# Side-chain changes in a minibinder for ATP phosphoribosyltransferase

The target is ATP phosphoribosyltransferase: MVFDARDGADKLVIALPKGRILKEAMPLIEAAGLSPEPSFDDPDSRQLRFSTSDPRVDIIRVRSFDVATFVAFGAAHIGVAGNDVILEFNYPELYAPLDLGIGACRLSVAEAERFSAEDDPGRWSHIRVATKYPEITRRHFAARGVQAECIKLNGAMELAPALGLCRRIVDLVSSGATLKANGLVEVERILDVTSRLVVNRTAMKVRSREMTAWIERFREACDAVAA

The starting binder is: SNLGPGEYAEDKKKFEKALYLLVKYLAELEGLSDKEAKELFDKLFRMAFDPGFDTEENSVDMDFFADDEAFLEYIDKNDN

Every structure and binding outcome here comes from a computed prediction, not a measurement.

## Trial 1: Y8V

Binder Y8, in helix 1, hydrogen-bonds to target R138 and rests against K152. What should we expect from Y8V relative to the template, our best design so far?

Binding is likely impaired, so the starting design remains the template. The variant cannot be placed reliably on the target. Valine probably lacks the reach to replace the tyrosine ring.

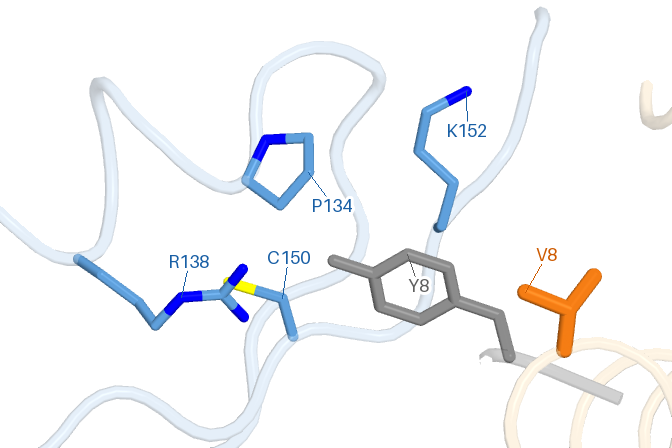
Y8V near target R138 and K152, with the old side chain gray, the new one orange and target residues blue. Here and below, any dashes link polar atoms that lie close in one sampled model; some don't hold up in repeat predictions, and the text doesn't count them.

## Trial 2: M47F

Binder M47, in helix 2, touches target A156 and shares a backbone hydrogen bond with G155. If we make M47F, does binding suffer?

Yes, it is predicted to, and M47 stays. No dependable complex emerges, but a rigid ring may fit poorly where the two backbones come so close.

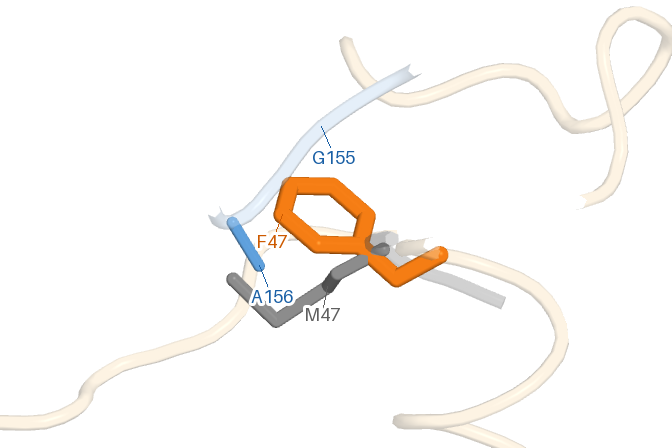
M47F beside target G155 and A156.

## Trial 3: E7N and M47L

Now leucine takes that spot by target G155 and A156, while binder E7, which grazes target R138 from helix 1, becomes asparagine. Would this hurt how the binder sticks?

No, there is likely no real effect, and the template stands. L47 keeps the backbone bond to target G155 but loses A156. Elsewhere, binder Y8 loses its bond to target R138, and binder K14 no longer sits near the like-charged target R128. Position 47 seems to accept an aliphatic chain more readily than a ring.

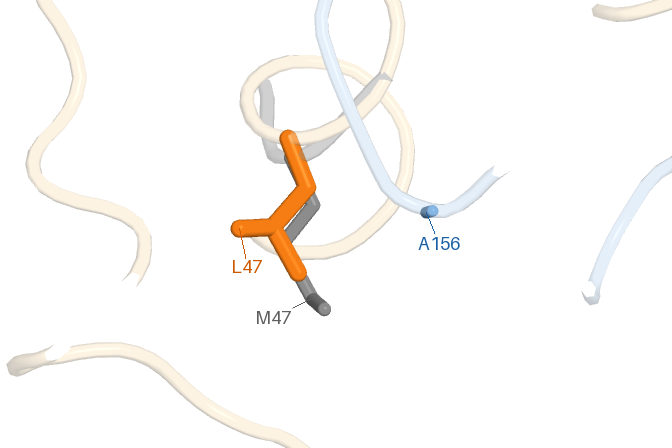
M47L beside target A156.

## Trial 4: E7Q and F15L

Binder F15, in helix 1, nestles among target L153, L159, A160, L163 and L165, whereas E7 only skims target R138. Does E7Q with F15L reduce binding?

Yes, predicted binding falls, and neither mutation is kept. The bound arrangement is uncertain. Leucine may underfill this broad hydrophobic patch, though we cannot separate its effect from that of E7Q.

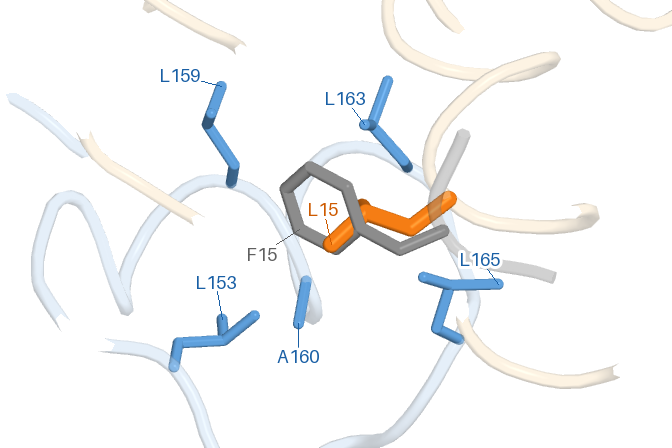
F15L among target L153, L159, A160, L163 and L165.

## Trial 5: K14E and L19F

In helix 1, binder K14 lies near the positive target R128, and L19 brushes target L163. How would you characterise the effect of K14E with L19F?

It is strongly unfavourable in the prediction, and both are dropped. Charge reversal looks attractive on paper, and there is no trustworthy structure to explain the loss. The larger F19 might disturb the binder's packing, but either mutation could be responsible.

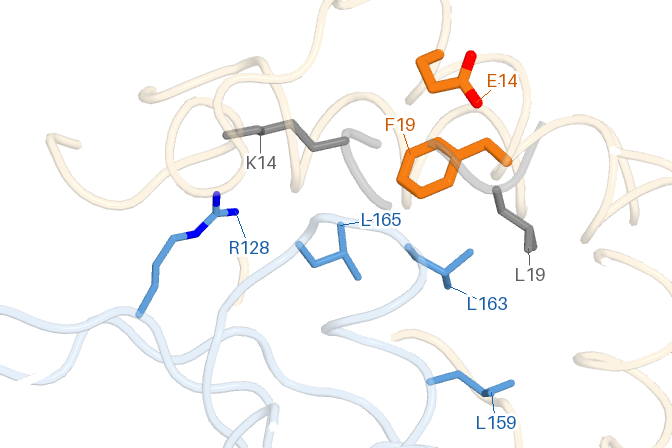
L19F and K14E with target R128, L159, L163 and L165.

## Trial 6: E56K and L72Y

Binder E56, in a loop, lightly meets target R20. Binder L72, in helix 3, skirts target R114, A162, L163 and G164. How should E56K with L72Y compare with the template?

Binding is likely far weaker, so the template stays. Without a settled complex we can only infer why: lysine may repel target R20, or tyrosine may crowd the edge of the hydrophobic patch.

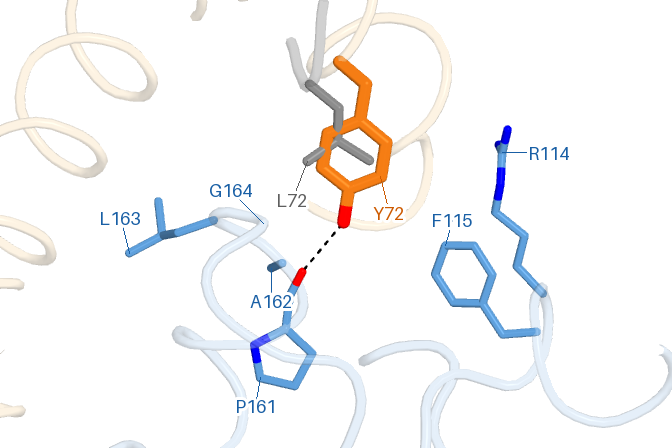
L72Y near target R114, A162, L163 and G164.

## Trial 7: T55R and E56Q

Binder T55 has no lasting target contact, and its loop neighbour E56 just reaches target R20. With T55R and E56Q, would binding suffer?

Yes, it is expected to, and neither carries forward. No reliable placement is found. This trial and the previous one both remove E56 and make the loop more positive, which may suit the nearby basic target residues poorly.

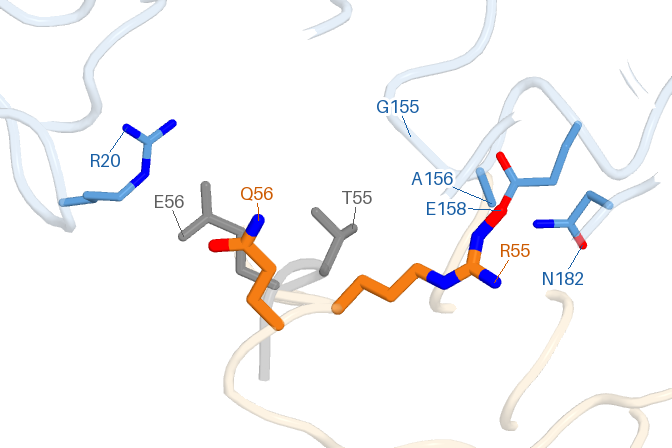
T55R and E56Q with target R20, A156, E158 and N182.

## Trial 8: E7L and F49D

Binder F49, in helix 2, leans on target L153, while E7 has only its glancing contact with target R138. Would E7L with F49D loosen the binder's hold?

Yes, the pair is predicted to hurt and is set aside. The new contacts are unclear. Putting a charge against a leucine plausibly costs hydrophobic contact, although E7L may contribute.

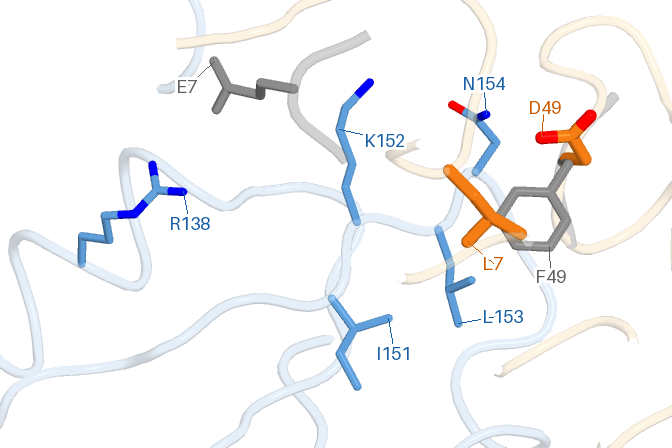
F49D and E7L with target R138, L153 and N154.

## Trial 9: D50I and F71W

The backbone of binder loop residue D50 hydrogen-bonds to target N154, and F71 in helix 3 sits against target L163. Does D50I with F71W reduce binding?

Yes, computed binding drops sharply, and the template is unchanged. No convincing complex results. Branched isoleucine could distort the loop, or tryptophan could be too large for its space.

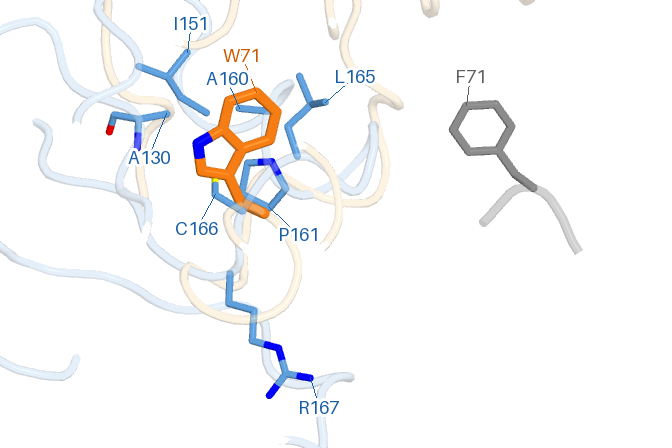
F71W, with the variant laid onto the earlier design's pose, shown with target A160, P161, L165 and C166.

## Trial 10: D11F

Binder D11, in helix 1, contacts target I151 and lies near the acidic E149. What is the effect of D11F?

It is strongly favourable: predicted binding improves greatly, and this variant becomes the template. F11 touches target I151 and L165. The likely gain comes from removing charge repulsion while covering more hydrophobic surface.

The binder also shifts. Its S1 forms backbone hydrogen bonds with target A148 and C150, and its N2 bonds to target R138. Binder Y8 gives up its earlier contacts with target R138 and K152, and binder K14 leaves target R128. These rearrangements may matter too.

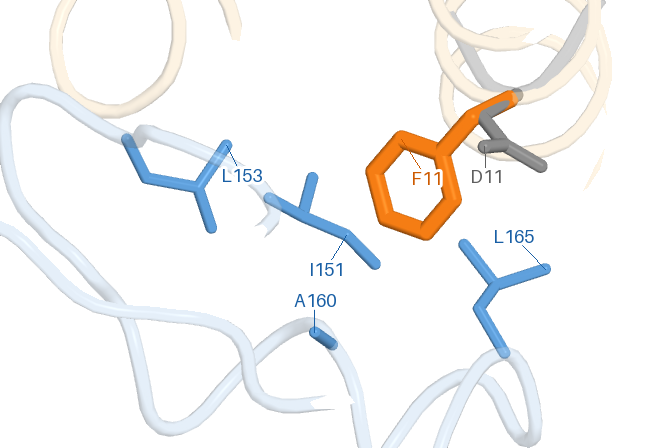
D11F, with the old binder laid onto the new pose, near target I151, L153, A160 and L165.

## Trial 11: F15M and D50Q

Binder F15 now lies against target L159, L163 and L165, and the D50 backbone still bonds to target N154. What do you expect of F15M with D50Q?

Binding is likely much impaired, and both are discarded. The variant has no well-defined position on the target. Each site has now figured in two losing pairs, suggesting that the ring, the aspartate or both matter, though neither is changed alone.

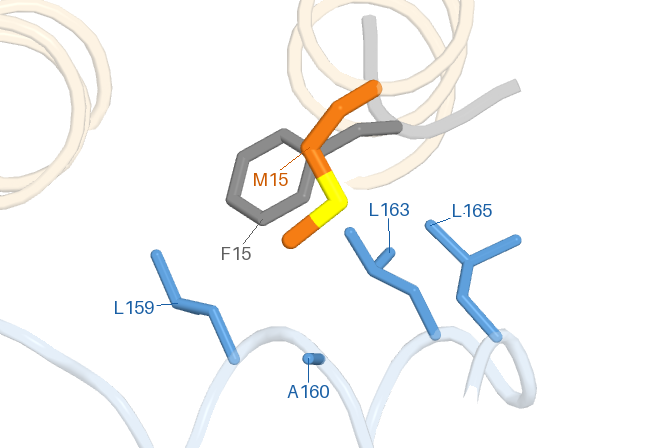
F15M among target L159, A160, L163 and L165.

## Trial 12: D63S and F65L

In the loop before helix 3, binder D63 touches target A181, and F65 meets target L159 and A162. If we make D63S and F65L, does binding suffer?

No, it is predicted to improve, and both join the template. S63 only grazes target A181 and N182, while L65 keeps L159 and A162 and adds E158 and N182. Leucine may fit more snugly, or shedding a negative charge may help, so the credit belongs to the pair.

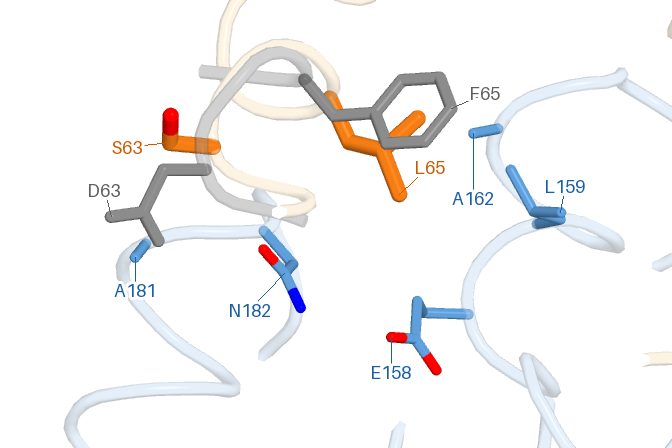
F65L and D63S with target E158, L159, A162, A181 and N182.

## Trial 13: A18R

Binder A18, in helix 1, rests on target L163. Would A18R hurt how the binder sticks?

No, it likely makes little difference, and the template keeps alanine. R18 lies along target L163 and L165 and hydrogen-bonds to the backbone of L163 and G164. Binder S1 and N2 also gain bonds to the backbone of target C150. The extra contacts bring no clear predicted gain, perhaps because ordering and desolvating arginine has a cost.

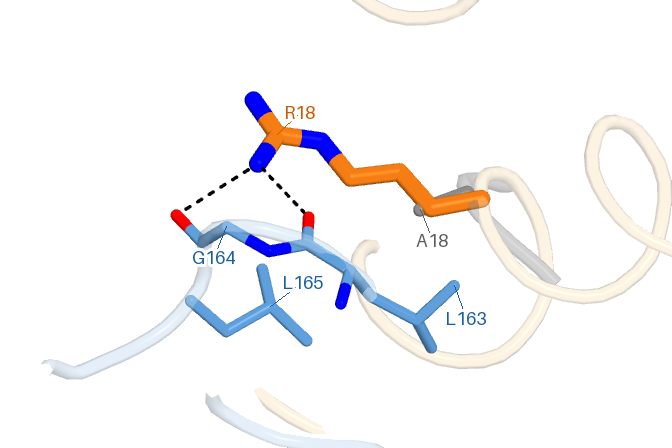
A18R beside target L163, G164 and L165.

## Trial 14: D68P

Binder D68, in helix 3, forms a salt bridge with target R114. Does D68P reduce binding?

No, modelled binding holds, though the mutation is not adopted. P68 makes no persistent target contact, so the salt bridge appears to contribute little overall.

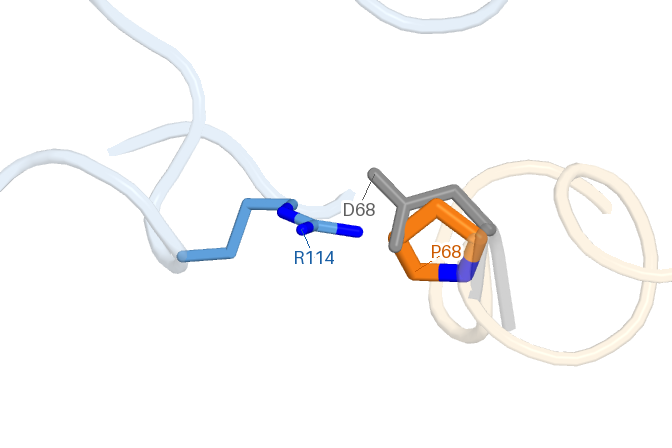
D68P near target R114.

## Trial 15: A18R and D68Q

The template still has A18 against target L163 and D68 paired with target R114. How would you judge A18R together with D68Q?

The pair is favourable: predicted binding improves, and both are kept. R18 repeats its contacts with target L163, G164 and L165. Q68 hydrogen-bonds to target R114 and the N182 backbone, and touches A162. Binder E56 also gains a bond to the backbone of target S64, and binder L72 settles against target L163.

Since A18R alone changes little, D68Q seems to make the difference here, but we cannot tell whether it needs R18.

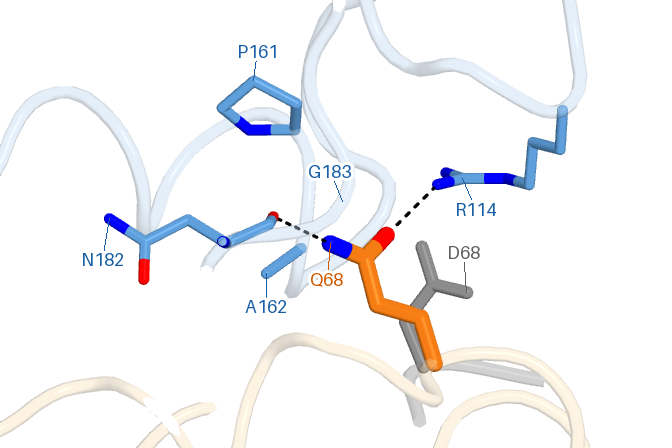
D68Q with target R114, A162 and N182.

## What this target wants

The best design carries D11F, A18R, D63S, F65L and D68Q. It is predicted to bind far better than the start, with a confidently modelled interface.

Its sequence is: SNLGPGEYAEFKKKFEKRLYLLVKYLAELEGLSDKEAKELFDKLFRMAFDPGFDTEENSVDMSFLADQEAFLEYIDKNDN

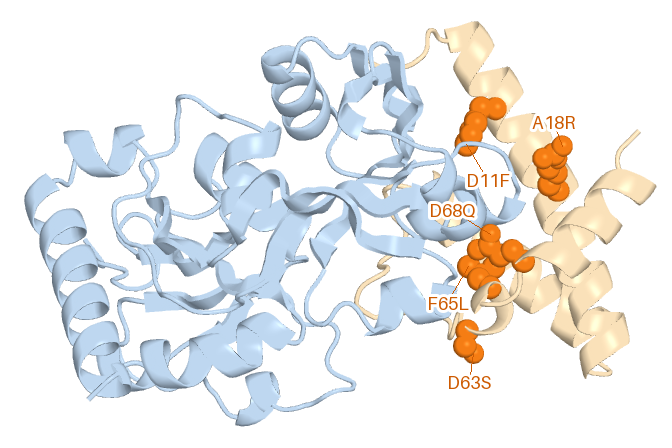
The final complex, with the target pale blue, the binder pale orange and side chains that differ from the start as orange spheres.

The predictions favor hydrophobic cover over target I151, L153, L159, L163 and L165. Phenylalanine at binder position 11 has the clearest support. Paired mutations suggest keeping F15, F49, F71 and L72, and favor L65 together with S63. Position 8 does better with tyrosine than valine, and position 47 with methionine or leucine than phenylalanine.

Around this core, the models favor backbone hydrogen bonds from binder positions 47, 48 and 50 to the target's N154–G155 loop. They also favor R18 and Q68 together, whose polar side chains reach the target backbone.

The predictions argue against aspartate at binder position 11, near target E149. More tentatively, they discourage a charge at 49, replacing D50, a more positive loop at 55 and 56, K14E combined with L19F, and bulkier side chains at 71 and 72.